# Substitutions in a minibinder against a Synechococcus YCII-like domain protein

Target, a YCII-like domain protein from an unclassified Synechococcus: MAWFVKHETFTAEMAALSVEQRRSHLDAHRQWVQQEKDKGRTIHSGFLVDENRLPGGGGLLVFVANNFQEALNWVQTDPMIRHGLVDWSISEWIVDCEETFITRSTDFNRCN

Starting minibinder, 87 residues: MEEEEELSEEEREEKERIKEAFAKKAREEMKRLREETKGLSPEERRRILKRAVVIIFEKLDELLEEHGFILTQEDKYGLSAYLFEPD

A model of the two together, with the target as the first chain:
Amino acid sequence: MAWFVKHETFTAEMAALSVEQRRSHLDAHRQWVQQEKDKGRTIHSGFLVDENRLPGGGGLLVFVANNFQEALNWVQTDPMIRHGLVDWSISEWIVDCEETFITRSTDFNRCN
Amino acid sequence: MEEEEELSEEEREEKERIKEAFAKKAREEMKRLREETKGLSPEERRRILKRAVVIIFEKLDELLEEHGFILTQEDKYGLSAYLFEPD
């Protein structure tokens, strides 16, 4: 079990859609995320904003999968990816430093 | 954190119509600005276009408020693909 990050940006195909078509696809994505959460996957979904709180930095999905190949196969079930509406990449996120209230005294070496 | 109360289907459709009509005008403005800034450095062009989007969202915020709606971060995200499209 490991943490993964998917970063995505809208494609020209997405931008060519009407506002309403684009909303429909974003709704399908939100439904897909909720369905996968209901199946038990750990998912944090959102998007990046700049110093003026403007979007444009893309979407970010943080999730748990068994390994890189499963993560790669799984993200491609996202309707946004299936329809070619985003350019995307995934990376494994190796947690170098974490806070744990219960085991704080035993975790001194986790932030090395 | 801005929070809009749950909208009826009719209210959601009205909000979307307002956003769509505004987004069409804003997209034409962004298209014009992209053409006008072609001769500038990539960094300066990016600055000018980003500032234009700030103004566009401020105007949309005012328009939505006049109709009793809130411009949310989700609204801005959904519109960003439409406004940041390269020509």
């Amino acid at each position: 079990m490991a943490w993964f990050v998917k970063h995505e940006t809208f494609t020209a195909e997405m931008a060519a859609l009407s506002v309403e078509q684009r909303r429909s696809h974003l709704d399908a994505h939100r439904q897909w995320v909720q369905q996968e959460k209901d199946k038990g996957r750990t998912i944090h979904s959102g998007f990046l904003v700049d110093e003026n709180r403007l979007p444009g930095g893309g979407g970010l999905l943080v999730f748990v999968a068994n390994n890189f190949q499963e993560a790669l196969n799984w993200v491609q079930t996202d309707p946004m990816i299936r329809h070619g509406l985003v350019d995307w990449s995934i990376s494994e996120w190796i947690v170098d430093c974490e806070e744990t209230f219960i085991t704080r005294s035993t975790d001194f070496n986790r932030c090395n | 954190m801005e929070e809009e109360e749950e909208l009826s289907e009719e209210e959601r459709e009205e909000k979307e119509r307002i956003k769509e009509a505004f987004a069409k005008k804003a997209r034409e403005e962004m298209k014009r600005l992209r053409e006008e800034t072609k001769g500038l450095s990539p960094e300066e062009r990016r600055r000018i276009l980003k500032r234009a989007v700030v103004i566009i969202f401020e105007k949309l915020d005012e328009l939505l408020e006049e109709h009793g709606f809130i411009l949310t971060q989700e609204d801005k995200y959904g519109l960003s693909a439409y406004l940041f499209e390269p020509d």

The site combined a helical patch on the target (A15, V19, R22, R23), two strand aromatics (F10, F47) and a loop running through D50, E51, L54 and P55. The binder's first helix faced the helical patch, its second lay against the loop, and its third reached the aromatics.

All structures and binding effects here came from computation rather than measurement. Each round modified the template, meaning the best design so far, and was compared with it.

## Round 1: E20W

E20W yielded a looser predicted binder. In helix 1, binder E20 had rested against target V19. Tryptophan might have covered more of that valine, but the variant had no reliable pose. Added bulk or loss of the carboxylate may have been responsible, and the starting design remained the template.

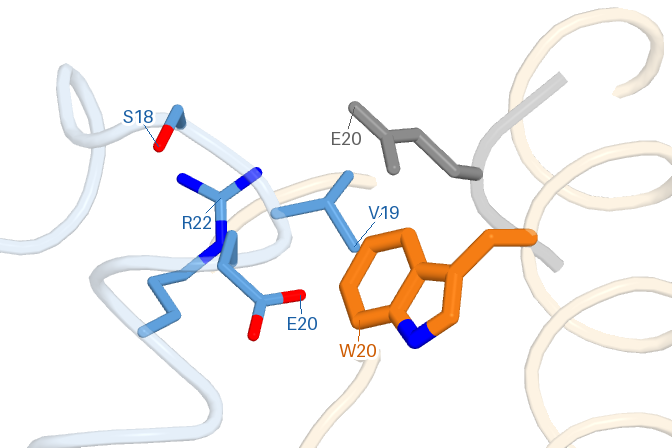
E20W near target S18, V19, E20 and R22, with the old side chain gray, the new one orange and target residues blue. Each close-up shows one of several predicted models, with close polar atoms joined by dashes; the discussion ignores those that don't recur across predictions.

## Round 2: F57K/Y77T

With F57K/Y77T engineered in, the target was predicted to find the binder a looser partner. Binder F57 in helix 2 had touched target L54, while Y77 in helix 3 lay against target F10, F47 and P55. No dependable pose emerged. Stripping two rings from nonpolar surfaces was a plausible cause, though their shares could not be separated. Neither substitution was kept.

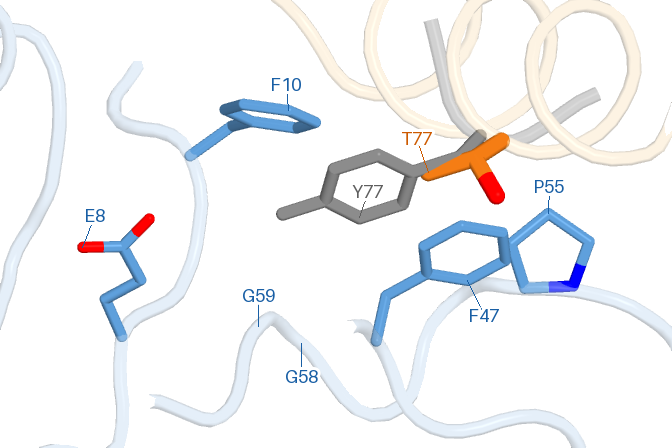
Y77T, laid onto the earlier design's pose, near target F10, F47 and P55.

## Round 3: R27K/K50R

With R27K/K50R in place, the binder appeared to underperform the template in the prediction. Binder R27 in helix 1 had hydrogen-bonded to the backbone of target A15. Binder K50 in helix 2 had formed salt bridges with target D50 and E51 and touched L54. Both swaps preserved charge, yet the pose was uncertain and offered no explanation. The pair was dropped.

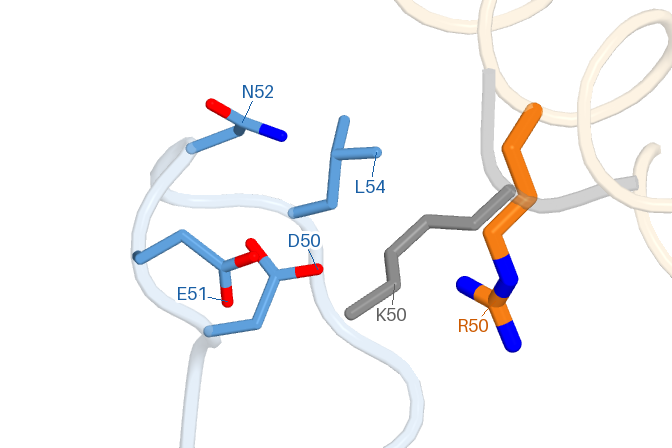
K50R beside target D50, E51, N52 and L54.

## Round 4: R12N/Y77K

R12N/Y77K gave a binder expected to hold the target more loosely. In helix 1, asparagine removed a positive charge that had sat near target R23, while lysine put a charge where binder Y77 had met target F10, F47 and P55. The variant could not be placed with confidence. Losing the ring seemed the likelier cost, but neither substitution was isolated, and both were discarded.

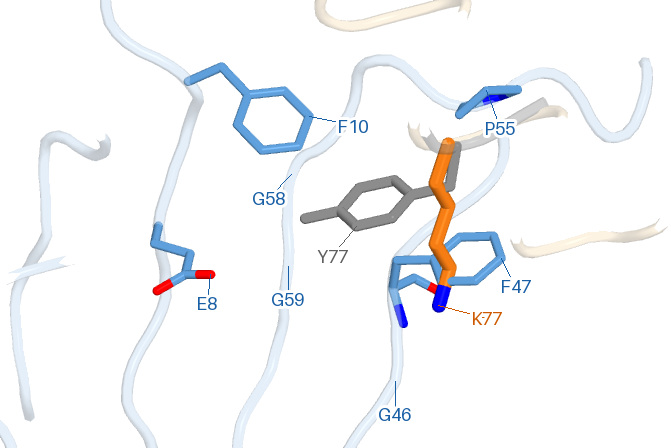
Y77K, laid onto the earlier design's pose, near target F10, F47 and P55.

## Round 5: A81E

A81E made the binder a looser partner for the target, as modelled. Binder A81 in helix 3 had sat against target F10. With no trustworthy pose for the variant, the inference was that a longer, charged side chain suited that aromatic surface poorly. Alanine stayed.

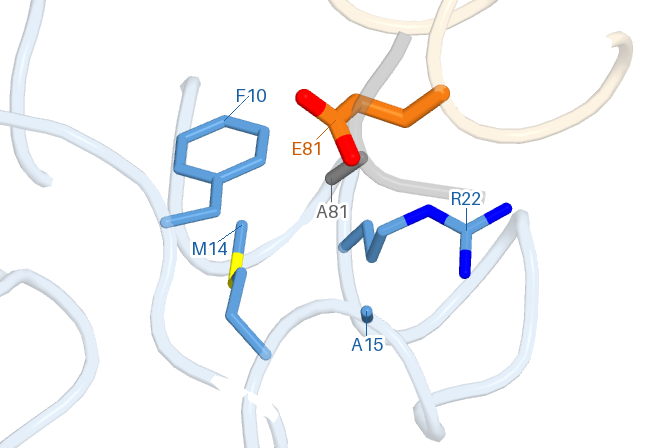
A81E near target F10, M14, A15 and R22.

## Round 6: R12K

Carrying R12K, the binder appeared to match the template in predicted binding. Binder R12 had been close to the like-charged target R23, whereas lysine made no consistent target contact. The arginine evidently mattered little either way, and the template was unchanged.

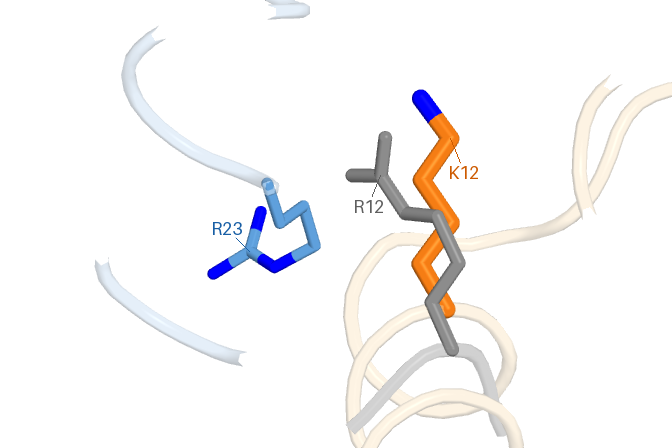
R12K near target R23.

## Round 7: E20K

E20K produced a binder with a looser computed hold on the target. It reversed the charge of the binder residue touching target V19, and the pose was unresolved. A positive charge near target R22 and R23 may have been unwelcome, but the similar result with tryptophan pointed to loss of the glutamate as a shared cause. E20 was retained.

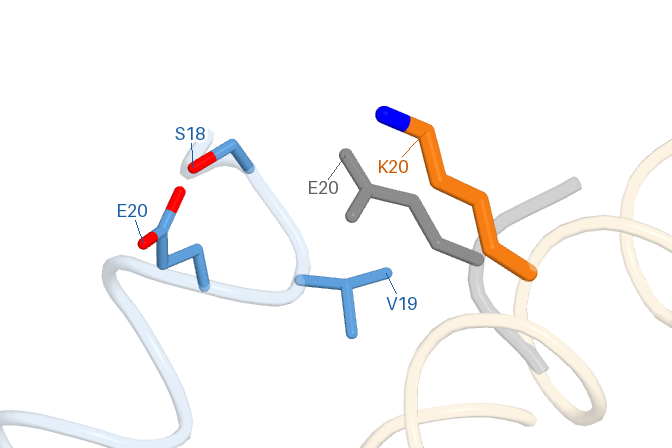
E20K near target S18, V19 and E20.

## Round 8: Y82M

With Y82M introduced, the target was expected to find the binder an essentially unchanged partner. Binder Y82 in helix 3 had leaned on target V19 and R22. The methionine variant lacked a reliable pose, so its contacts were unknown, but the tie suggested that the ring offered little net benefit. The substitution was not adopted.

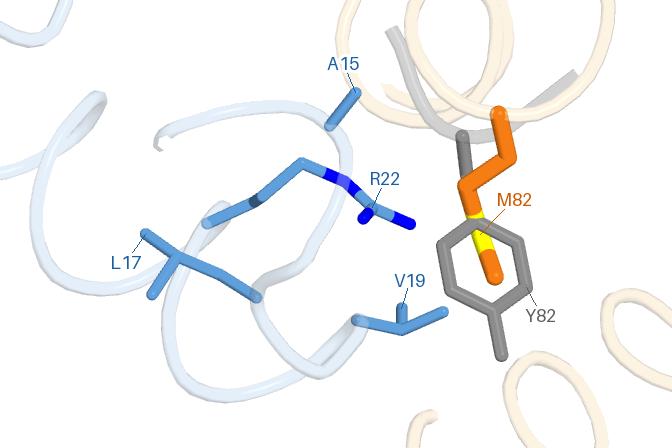
Y82M near target A15, L17, V19 and R22.

## Round 9: Y82G

With Y82G in place, the binder was predicted to outbind the template by a large margin. Glycine gave up the tyrosine's contacts with target V19 and R22 and only grazed A15. Elsewhere, binder K19 met target V19, binder E20 met target S18, and binder Y77 gained a hydrogen bond to the backbone of target G59. Binder R27 lost its bond to target A15, and Y77 its contact with target P55.

Glycine usually destabilizes a helix and adds little contact itself, so the gain probably came from making room. Tyrosine and methionine may both have been too bulky for the binder to settle closely. Y82G became the template.

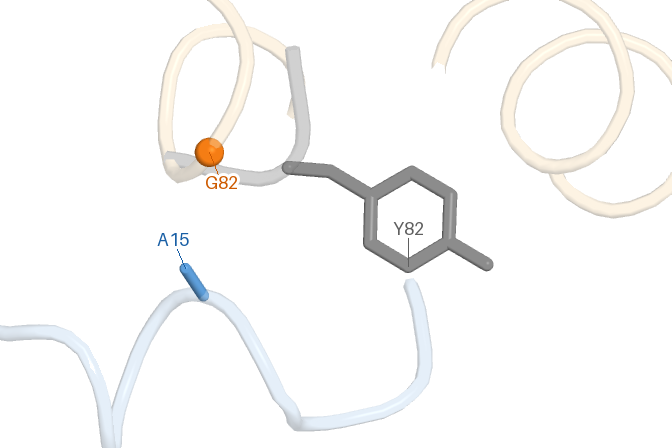
Y82G near target A15, with the old binder laid onto the new pose.

## Round 10: E16D

E16D, applied to the new template, yielded a tighter predicted binder. Binder E16 in helix 1 had formed a salt bridge with target R23. Aspartate kept that bridge and also nestled against target V19, E20 and R23, suggesting that a shorter acid allowed a closer fit. Binder V53 reached target L54 and binder Y77 regained target P55, while binder L79 and A81 left target V19 and R22, respectively. E16D was carried forward.

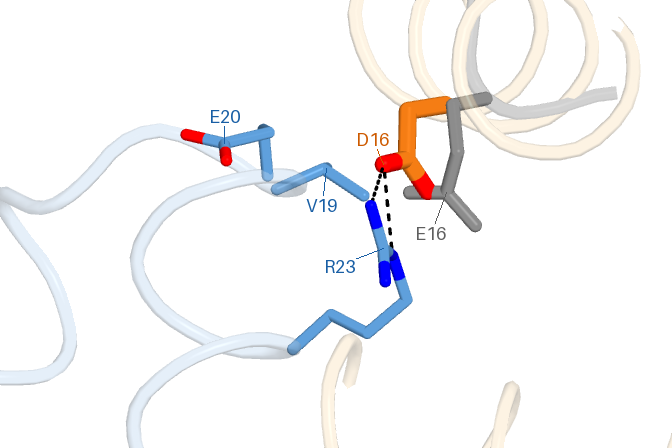
E16D beside target V19, E20 and R23.

## Round 11: D16L/Q73R

Once D16L/Q73R was engineered in, the target was predicted to find the binder a far looser partner. Binder L16 still touched target V19 and E20 but could form no salt bridge with R23. In helix 3, binder Q73 had lain against target F47 and hydrogen-bonded to the backbone of R53, whereas arginine merely brushed target F47 and N112.

The contacts of binder V53, Y77, L79 and A81 that had shifted in round 10 all reverted. Either lost polar interaction could have contributed to the drop, and both substitutions were rejected.

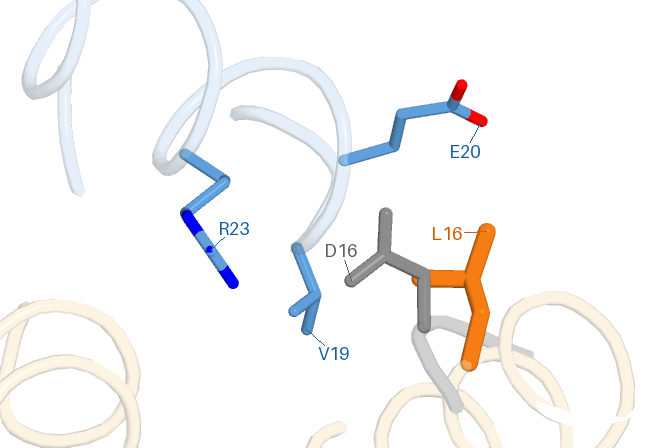
D16L beside target V19, E20 and R23.

## Round 12: Y77E

With Y77E, the binder appeared to fall far short of the template in modelled binding. Glutamate still reached target F10 and F47 but lost the tyrosine's contact with P55 and its hydrogen bond to the G59 backbone. Binder A81 also parted from target M14, and binder F84 from target G56.

This isolated position 77, where threonine and lysine had been tried only in pairs. All three results were consistent with a pocket favoring a large ring with a hydrogen-bonding tip. Y77 stayed.

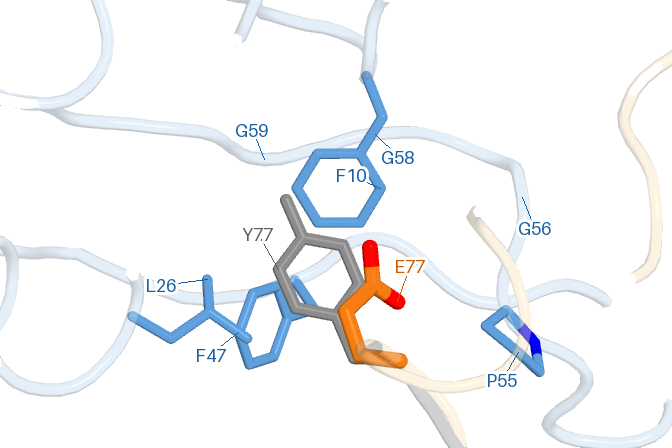
Y77E among target F10, L26, F47, P55 and G59.

## Round 13: K50R

K50R alone yielded a binder computed to be about equivalent to the template. Binder K50 had bridged to both target D50 and E51, while arginine paired only with D50. Either positive side chain seemed adequate for this acidic loop, and lysine was kept.

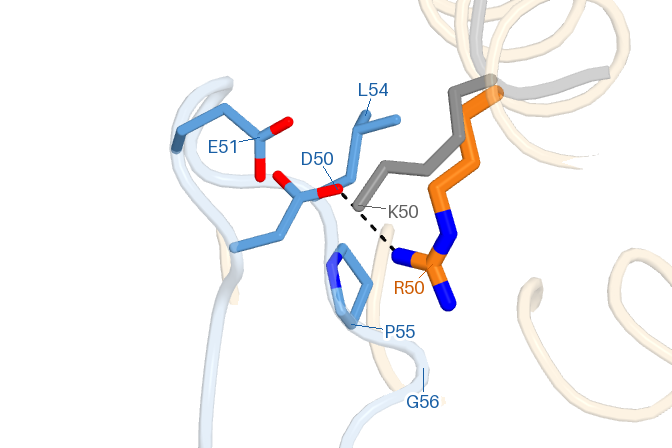
K50R beside target D50, E51 and L54.

## Round 14: R27K

R27K alone left the binder a roughly unchanged partner for the target, by prediction. Like the arginine, binder K27 sat near the positive target R22. It added a hydrogen bond to the backbone of target A15, and binder A81 touched target R22, but binder K50 lost its bridge to target E51. These shifts may have offset each other, and R27K was not kept.

Rounds 13 and 14 used a later template than round 3, so they did not settle why the pair had fared worse.

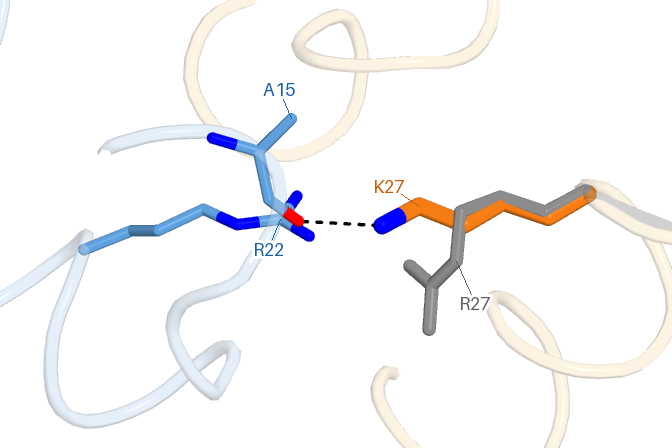
R27K near target A15 and R22.

## Round 15: K19M/A23D

With K19M/A23D in helix 1, the binder was expected to outbind the template. Binder M19 kept the lysine's contact with target V19 while removing a positive charge from an arginine-bearing patch. Binder A23 had made no lasting contact, but aspartate touched target V19 and formed a salt bridge with R22. Binder D16 stopped pressing on target V19 and R23, though its salt bridge survived.

Better charge matching was a reasonable explanation, but neither substitution was tested alone. Both entered the template.

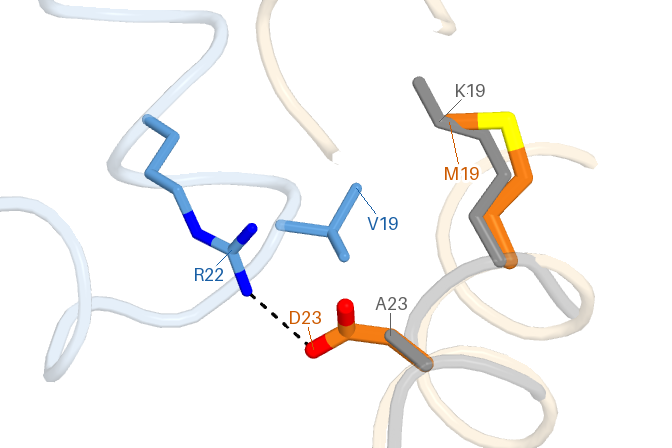
K19M/A23D beside target V19 and R22.

## Round 16: M1D

M1D gave a binder on a par with the template in predicted affinity. Binder M1, in the N-terminal loop, had no stable contact, and aspartate only skimmed target R53. An opposite charge on a probably mobile end seemed to add little, so the substitution was left out.

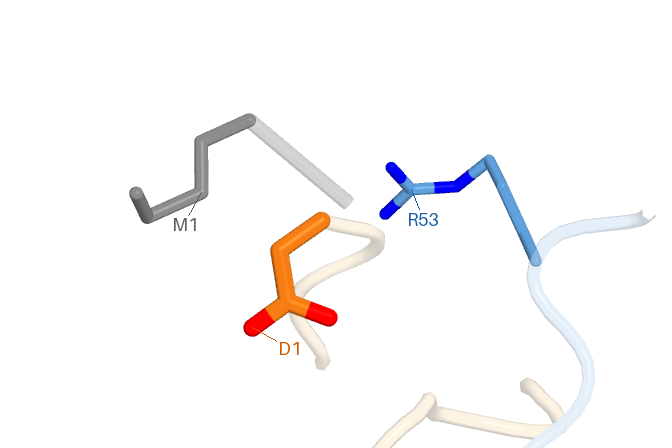
M1D near target R53, with the old binder laid onto the new pose.

## Final design

The best design was the round 15 template, carrying E16D/K19M/A23D/Y82G. It was predicted to bind far better than the starting design, with a confidently modelled interface.

Final sequence: MEEEEELSEEEREEKDRIMEAFDKKAREEMKRLREETKGLSPEERRRILKRAVVIIFEKLDELLEEHGFILTQEDKYGLSAGLFEPD

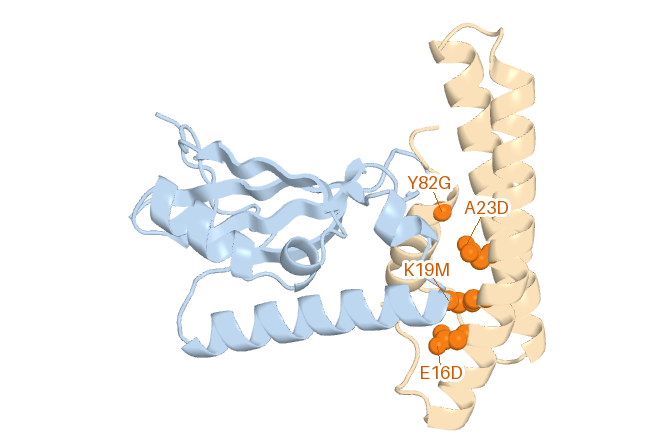
The final complex, with the target pale blue, the binder pale orange and side chains that differ from the start shown as orange spheres.

## What the target favored

In helix 3, the predictions favored tyrosine at binder position 77, which ended against target F10, L26, F47 and P55 and hydrogen-bonded to the G59 backbone. They also favored small residues nearby: alanine over glutamate at 81, and glycine over tyrosine or methionine at 82. Binder Q73 and the backbone of G78 supplied hydrogen bonds to target R53 and R22, although neither position was varied alone.

In helix 1, they favored acids facing the target's arginines, with binder D16 paired to R23 and, in combination with M19, binder D23 paired to R22. Binder M19 and E20 lay against target V19, and E20 also hydrogen-bonded to its backbone. In helix 2, binder V53, V54 and F57 gave target L54 a nonpolar surface, while lysine or arginine at 50 served the acidic loop.

The predictions argued against losing the ring at binder position 77, placing bulk at 82 or glutamate at 81, replacing E20 with tryptophan or lysine, and making D16L/Q73R together. The single substitutions tried at binder positions 1, 12 and 27 made little predicted difference.